Interviewer: The target is the phage gp6-like head-tail connector protein: MSVISIQTAMQHLLAEQEDRELVQNLLDAAEESAAQYMQRRIYADQAALDAAVALVPAAISSTRIRYEQAVAAAQTIEDLDDRNGARERAAKALADSRNALAMEASGIVINKAIQAACLLILGHLFANREDVSTGITVVELPMGSRHFLQPYRTGLGV

The starting minibinder is: SSLKEEIIKQIKEGRPMQALLLMAFGEEKYGPLSREEAEEVLQVMRDNGFPEYVRYARVLLDL

In silico complex, binder last:
């Protein structure tokens, strides 16, 4: 699912309709790359942002409860290696959830600069689509896309 | 910086969600809050105009 319409993406690439599913996947990847660079979730409009942010306080509470439950469950494991593995998995899940919540809390409504960055990333991924489809490339952000995104980066380290 | 100081910073900079994240998860990095510090943080949240977040803060702070 993407904030930028598939029609906009197809027009940007001059892509054929037979490539629509591929373009949607690459567009989703482009938007995720931009969001990760900014450390902010991208929303279509203010209403979507407000709705998502309104859920964050309850999600923080539930995430803490889930972590505490996972740690308590891990403590019941007799085997030391298995207990340590369970603790590591709980810590990883917590870290991932904290990052996701932090990105939601710092969400941003898409603007023309963010859209331009996403379309540049998409163009790069589409031009290199044989590498992406074989899974051999972690694509660095094109320089132009970083210029559009850098003003919107957050540095919060929770 | 202490956990209290970081939380108050976020509140005063207009970021109550980040303050809640610190209340929930910040103890490992910054150390725990005392009960006095937790009550102080809650009052700072009230004073800075975030009343809708106070109920979540009370839960996270065990107040």
């Amino acid at each position: 699912m993407s904030v930028i319409s598939i029609q906009t993406a197809m027009q940007h690439l001059l892509a054929e309709q037979e490539d629509r599913e591929l373009v949607q996947n690459l567009l989703d990847a482009a938007e995720e790359s931009a969001a990760q660079y900014m450390q902010r979730r991208i929303y279509a409009d203010q209403a979507a942002l407000d709705a998502a942010v309104a859920l964050v306080p309850a999600a923080i509470s539930s995430t803490r409860i889930r972590y505490e439950q996972a740690v308590a469950a891990a403590q019941t494991i007799e085997d030391l290696d298995d207990r340590n593995g369970a603790r590591e998995r709980a810590a990883k899940a917590l870290a991932d959830s904290r990052n996701a919540l932090a990105m939601e809390a710092s969400g941003i409504v898409i603007n023309k600069a963010i859209q331009a960055a996403c379309l540049l990333i998409l163009g790069h991924l589409f031009a290199n689509r044989e590498d992406v489809s074989t899974g051999i490339t972690v694509v660095e952000l094109p320089m132009g896309s970083r210029h559009f995104l850098q003003p919107y980066r957050t540095g919060l380290g929770v | 910086s202490s956990l209290k100081e970081e939380i108050i910073k976020q509140i005063k900079e207009g970021r109550p969600m980040q303050a809640l994240l610190l209340m929930a998860f910040g103890e490992e990095k910054y150390g725990p809050l005392s009960r006095e510090e937790a009550e102080e943080v809650l009052q700072v949240m009230r004073d800075n105009g975030f009343p809708e977040y106070v109920r979540y803060a009370r839960v996270l702070l065990d107040l």

Designer: Every structure and effect on binding here comes from computational prediction, not laboratory measurement.

Interviewer: The binder's loop residue L63 has no steady target contact. What does L63Q do to binding?

Designer: Predicted binding becomes weaker, and the complex cannot be modelled with confidence. The contacts don't explain why.

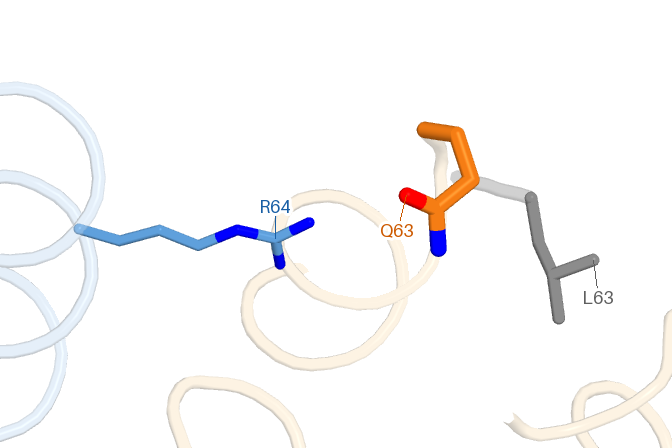
L63Q near target R64, with the old side chain gray, the new one orange and target residues blue. Only one of the repeated predictions is pictured each time, with dashes for its possible hydrogen bonds; some don't hold up in repeat predictions, and the text doesn't count them.

Interviewer: Binder L20 rests on target P57, and binder D62 grazes target R64. Is L20D/D62S likely to be harmful?

Designer: Yes, likely very harmful, with no reliable binding arrangement. A charged aspartate may suit the nonpolar proline ring poorly, though either substitution could contribute.

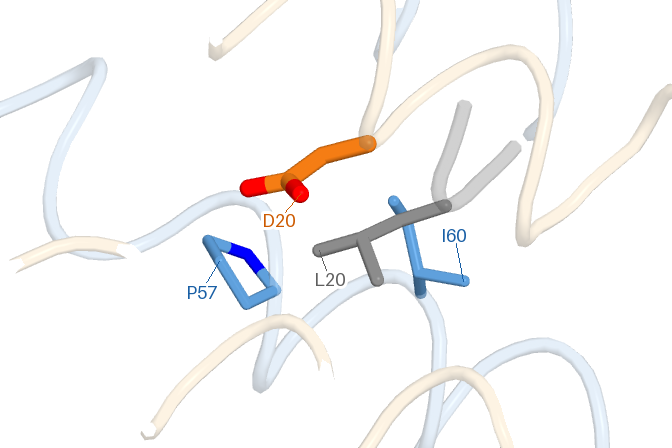
L20D beside target P57 and I60.

Interviewer: Binder R15, in a loop, just brushes target L156. With R15D, is binding increased, decreased or unchanged?

Designer: Decreased, in the prediction, and the binder's placement is uncertain. The charge reverses, but so faint a contact offers little explanation.

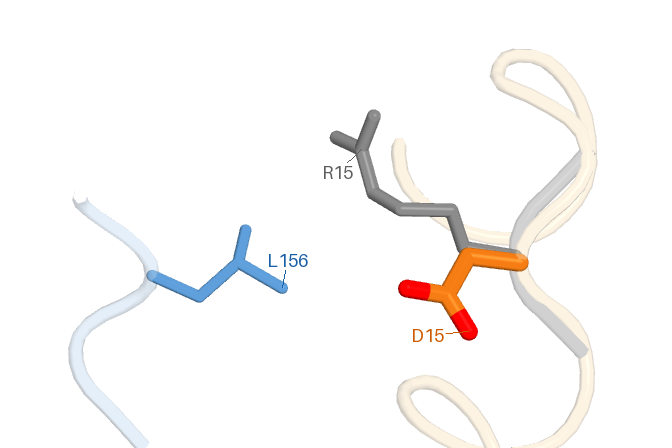
R15D near target L156.

Interviewer: Binder L21, in helix 2, lies against target I60, L101 and A102, while binder L63 has no steady partner. What follows from L21F/L63Q?

Designer: Predicted binding becomes much stronger, making this the working design. F21 keeps those contacts and adds target V56, and Q63 meets target R64, although binder Q18 loses its hydrogen bond to target S106. Since L63Q alone fares worse, the gain probably comes from the larger ring filling this hydrophobic patch.

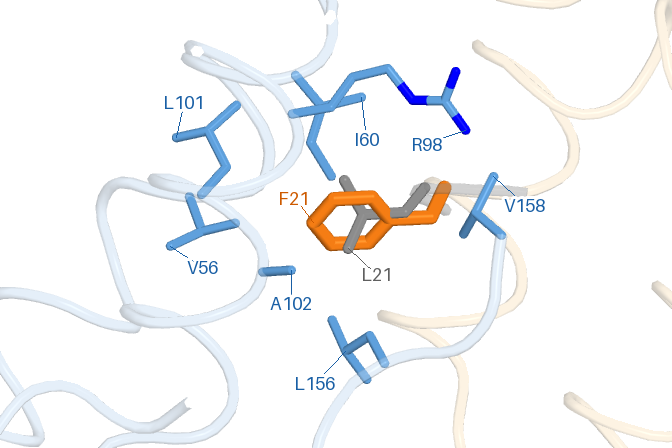
L21F among target V56, I60, L101 and A102.

Interviewer: Binder L60, in helix 4, touches target I60, S61 and R64, with a backbone hydrogen bond to R64. Would L60V hurt?

Designer: Yes, it is likely to hurt badly. Valine keeps the hydrogen bond but packs against target P57 and I60, while binder M17 and L20 lose P57. The shorter side chain may change how the helices sit on the target.

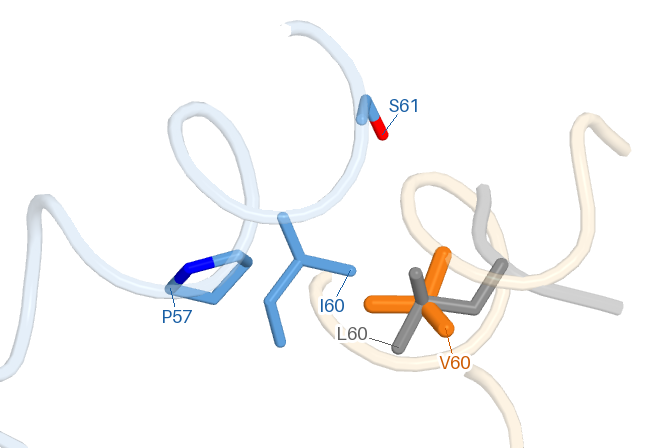
L60V beside target P57, I60 and S61.

Interviewer: Binder Q18 now lacks a steady contact, and L60 still meets target I60, S61 and R64. How would you classify binding with Q18R/L60Y?

Designer: Greatly decreased, by prediction, with no dependable placement. Tyrosine may be too bulky there, but its effect can't be separated from the arginine's.

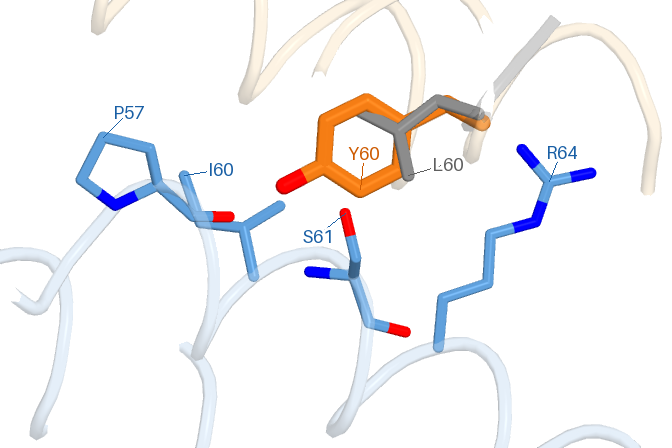
L60Y near target P57, I60, S61 and R64.

Interviewer: Binder Y56 lies on target P57 and A58, one helical turn from L60 and its contacts. What is the consequence of Y56F/L60D?

Designer: Predicted binding becomes much weaker, and no convincing complex emerges. The pair removes a hydroxyl and puts a charge where leucine met target I60, and either could be costly.

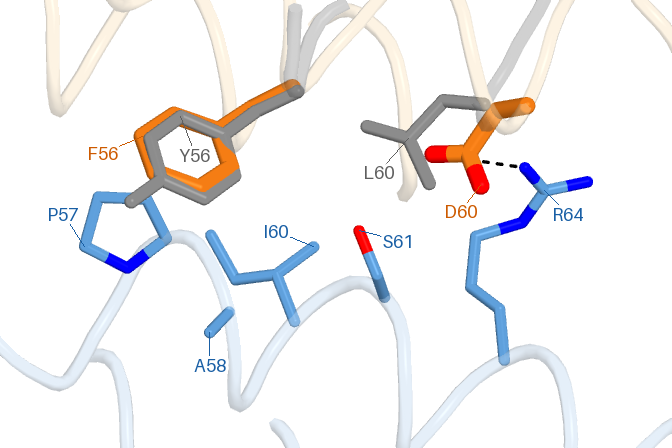
Y56F/L60D near target P57, A58, I60 and R64.

Interviewer: Binder L20 still contacts target P57. Is L20A likely to do harm?

Designer: Yes, likely a great deal, and the binder has no well-defined position. Alanine adds no charge, so leucine's nonpolar bulk seems to matter, either for covering P57 or for supporting the binder's fold.

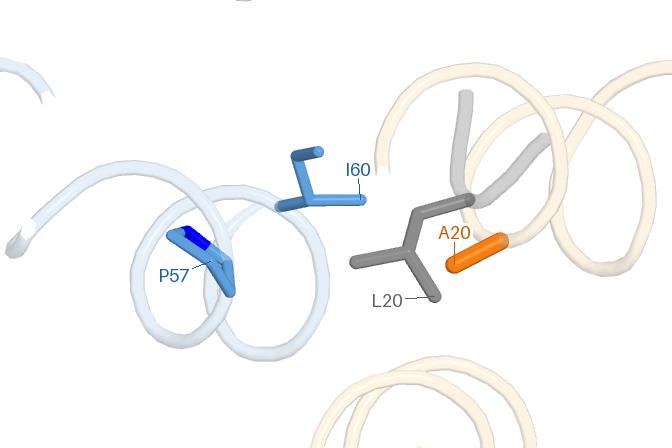
L20A beside target P57 and I60.

Interviewer: Binder M17 touches target V56 and P57, and binder L60 touches target I60, S61 and R64. Does M17W/L60V raise binding, lower it or leave it unchanged?

Designer: It raises predicted binding, and both substitutions enter the working design. The binder shifts, with W17 spanning target V53, V56, P57, I60 and A105, and V60 meeting target P57 and I60. Binder V59 gains a backbone hydrogen bond to target S61. L60V alone does badly, so tryptophan's broad ring on this nonpolar surface probably drives the gain.

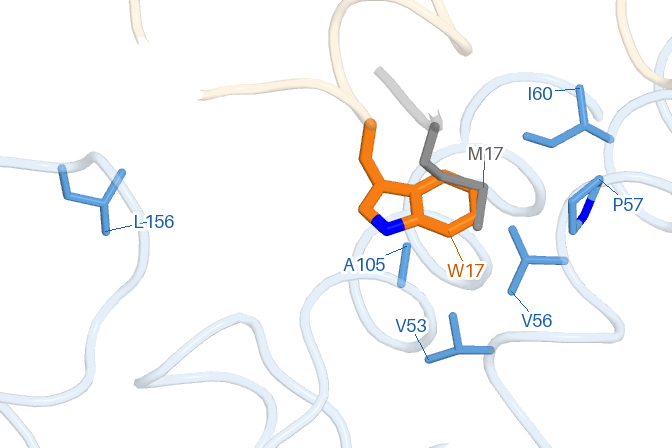
M17W among target V53, V56, P57, I60 and A105.

Interviewer: Binder F21 contacts target I60, L101 and A102, binder Y56 contacts target P57, and binder E27 has no steady partner. What happens with F21L/E27D/Y56N?

Designer: Predicted binding becomes much weaker, and the binder docks differently. L21 keeps only target A102, D27 remains unengaged, and N56 moves to target V53, hydrogen bonding to the backbone of target A105 and G107. Those bonds apparently don't compensate for two lost aromatic rings, though no substitution is isolated.

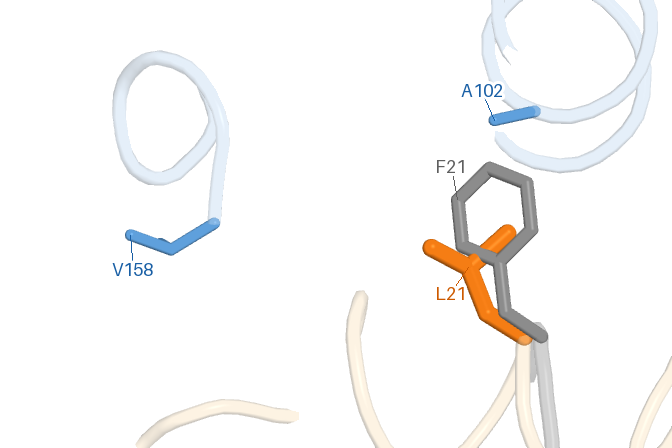
F21L near target A102 and V158.

Interviewer: Neither Q18 nor the helix 3 residue N48 of the binder steadily touches the target. Is Q18M/N48D likely to be detrimental?

Designer: Yes, likely severely so, with no trustworthy model of the complex. The contacts give no reason.

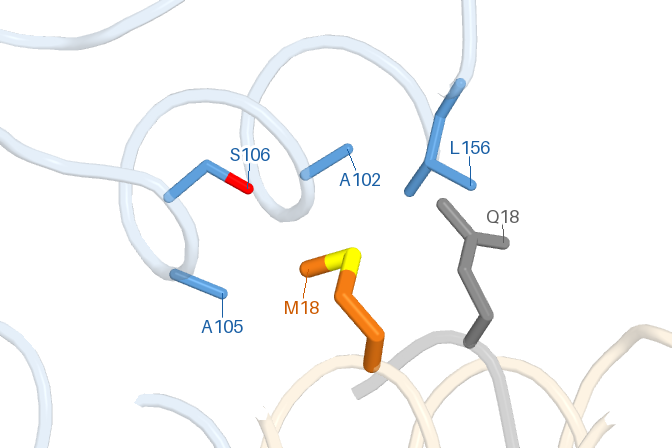
Q18M near target A102, A105, S106 and L156.

Interviewer: Binder E28 skims target Y67, binder Y56 meets target P57, and binder V60 meets target P57 and I60. How do you classify E28L/Y56F/V60I?

Designer: Predicted binding is greatly decreased. L28 settles against target Y67, and the other two positions keep their partners. However, binder V59 loses its hydrogen bond to target S61, and binder E27 approaches target E68. That meeting of negative charges may contribute.

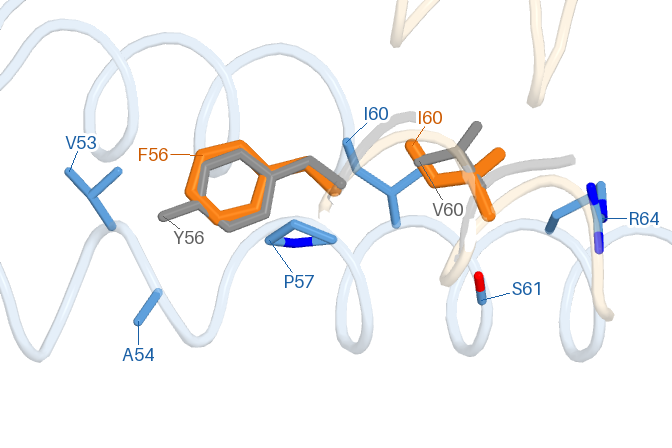
Y56F/V60I near target P57, I60, S61 and R64.

Interviewer: Binder F21 sits against target I60, L101 and A102, while binder M23 has no steady contact. What does F21I/M23T do?

Designer: Predicted binding becomes much weaker, and the docking is uncertain. Isoleucine may not fill the ring's space, and both new residues are beta-branched, which could unsettle helix 2.

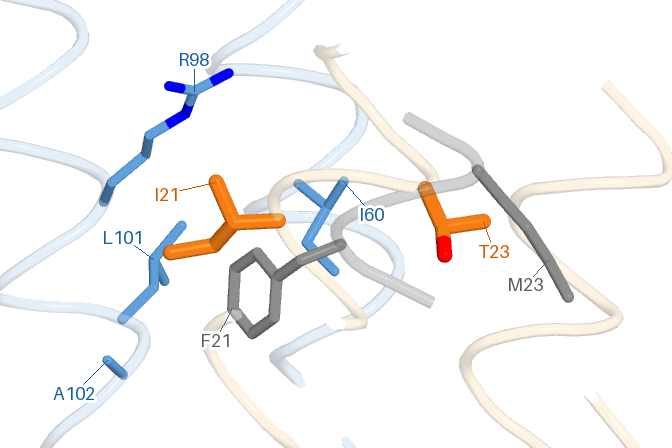
F21I/M23T with target I60, R98, L101 and A102.

Interviewer: Binder Q18, R46 and N48 all lack steady target contacts. Is Q18M/R46K/N48D likely to be harmful?

Designer: No, likely beneficial, and it becomes the working design. The binder shifts, and M18 lies against target A105 and L156. Binder W17 leaves target P57 but hydrogen bonds to the backbone of target A105, and binder L20 gains target P57 and I60. Only R46K separates this from the poorly performing Q18M/N48D, yet neither K46 nor D48 engages the target, so the contacts don't explain the reversal.

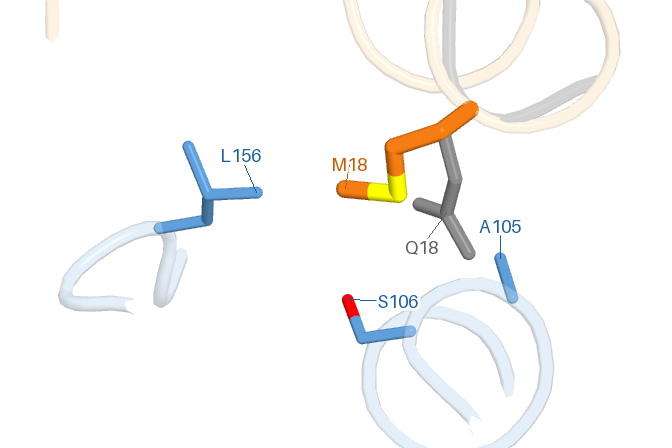
Q18M beside target A105, S106 and L156.

Interviewer: Binder L20 now covers target P57 and I60. Binder G26 grazes target V158, and binder Y30 brushes target G155, L156 and V158. Which way does binding go with L20A/G26L/Y30M?

Designer: It is predicted to decrease sharply, with no reliable placement. L20A is damaging by itself in an earlier design and may be enough here, so this says little about the other two.

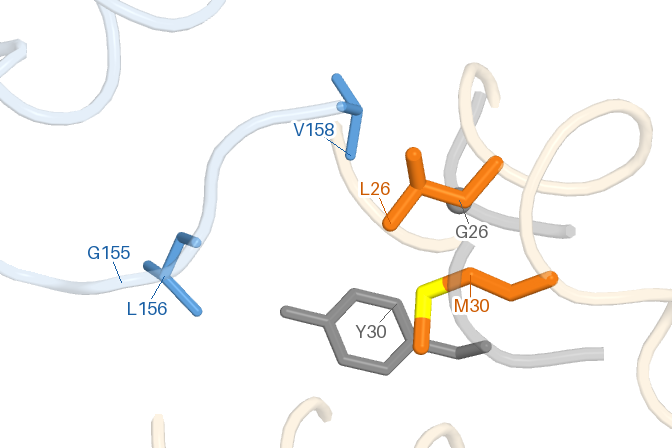
G26L/Y30M near target G155, L156 and V158.

Interviewer: Binder W17 contacts target V53, V56 and A105, and binder M18 contacts target A105 and L156. Binder V59 has no steady partner now. What is the effect of W17E/M18D/V59E?

Designer: Predicted binding becomes much weaker, and no confident complex forms. Two of the three new acids face a largely nonpolar surface, where shedding their water would probably be costly.

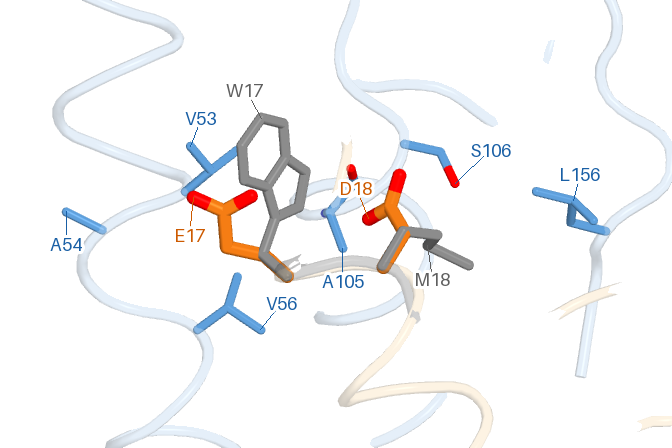
W17E/M18D near target V53, V56, A105 and L156.

Interviewer: Binder K29 touches target G157 and hydrogen bonds to the backbone of target G155 and G157. Is K29Y likely to harm binding?

Designer: No, it likely helps, and it joins the working design. Y29 lies against target R98 and L156 and hydrogen bonds to target N99. Binder E28 gains target R98, and binder Y30 engages target L156 and the backbone of G157. Tyrosine probably suits this mixed site by offering both a flat packing surface and a hydroxyl.

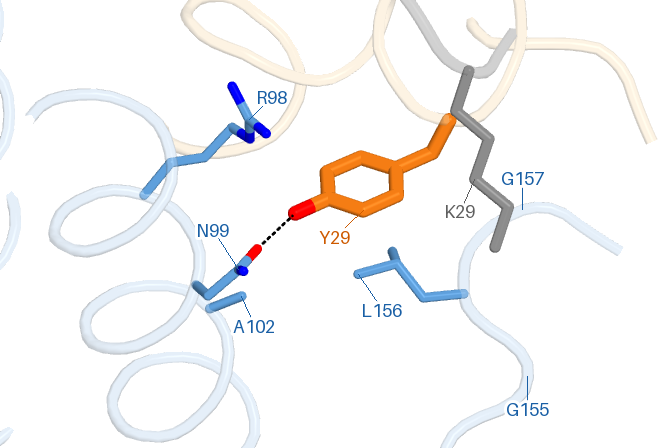
K29Y among target R98, N99, G155, L156 and G157.

Interviewer: Binder L22 only skims target L156, and binder Y56 rests on target P57. How would you classify L22M/Y56F?

Designer: Predicted binding is decreased. Both positions keep their contacts, but binder Y29 and Y30 stop packing against target L156, which may explain the loss. Every design with Y56F fares worse, though it never appears alone.

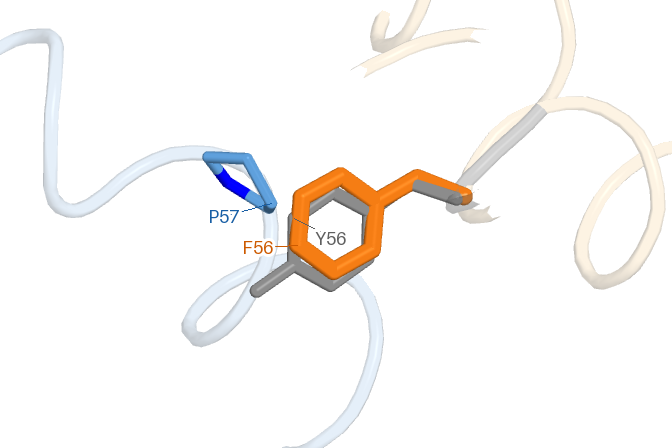
Y56F beside target P57.

Interviewer: Binder M18 now touches just target A105. What consequence does M18I have?

Designer: Predicted binding becomes weaker. I18 contacts target A105 and L156, but binder Y29 loses L156. The branched side chain may compete with the tyrosine for that leucine.

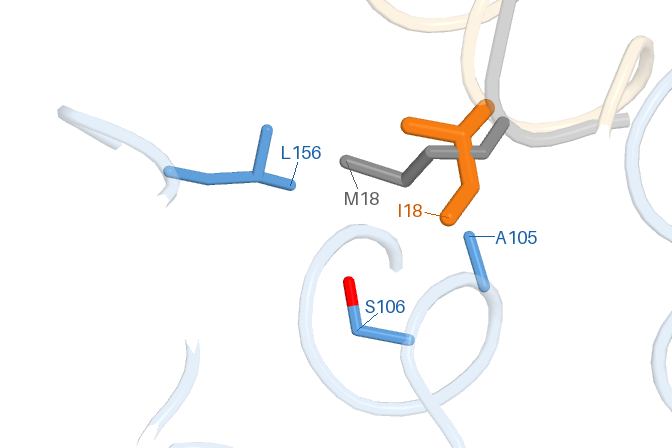
M18I beside target A105, S106 and L156.

Interviewer: Which design is best overall?

Designer: The one carrying M17W/Q18M/L21F/K29Y/R46K/N48D/L60V/L63Q. It is predicted to bind much better than the start, with a confidently modelled interface.

Its sequence is: SSLKEEIIKQIKEGRPWMALFLMAFGEEYYGPLSREEAEEVLQVMKDDGFPEYVRYARVVLDQ

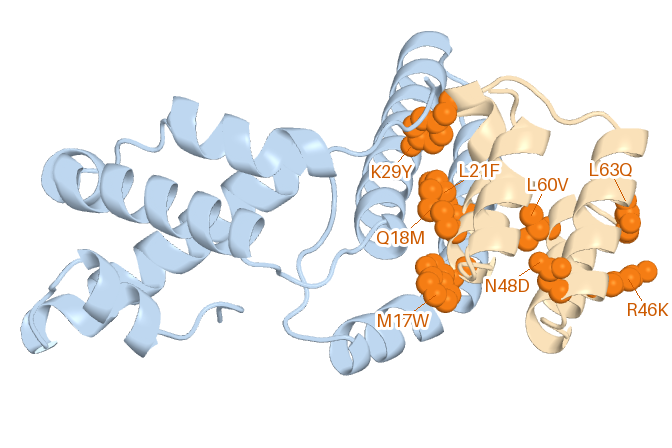
The final complex, with the target pale blue, the binder pale orange and side chains that differ from the start as orange spheres.

Interviewer: What does this target want from a binder?

Designer: The predictions favor large nonpolar side chains along binder helix 2. W17 covers target V53, V56 and A105, with the flexible M18 also on A105. L20 covers target P57 and I60, and F21 meets target R98, L101 and A102. F25, never varied, spans target I60, T63, R64 and R98.

Further along, they favor residues that combine packing with polar bonds. Binder E28 forms a salt bridge with target R98, Y29 hydrogen bonds to target N99, and Y30 holds the target loop at L156 and G157. From helix 4, binder Y53 and Y56 rest on target P57, and V60 makes a backbone hydrogen bond to target R64.

They disfavor shrinking binder position 20 and using isoleucine at 18. Less certainly, since these changes come in groups, they disfavor acids at 17, 18, 20 or 60, losing the ring at 21 and replacing Y56. Context matters too: valine at 60 is predicted to hurt alone, yet belongs to an improved design alongside W17.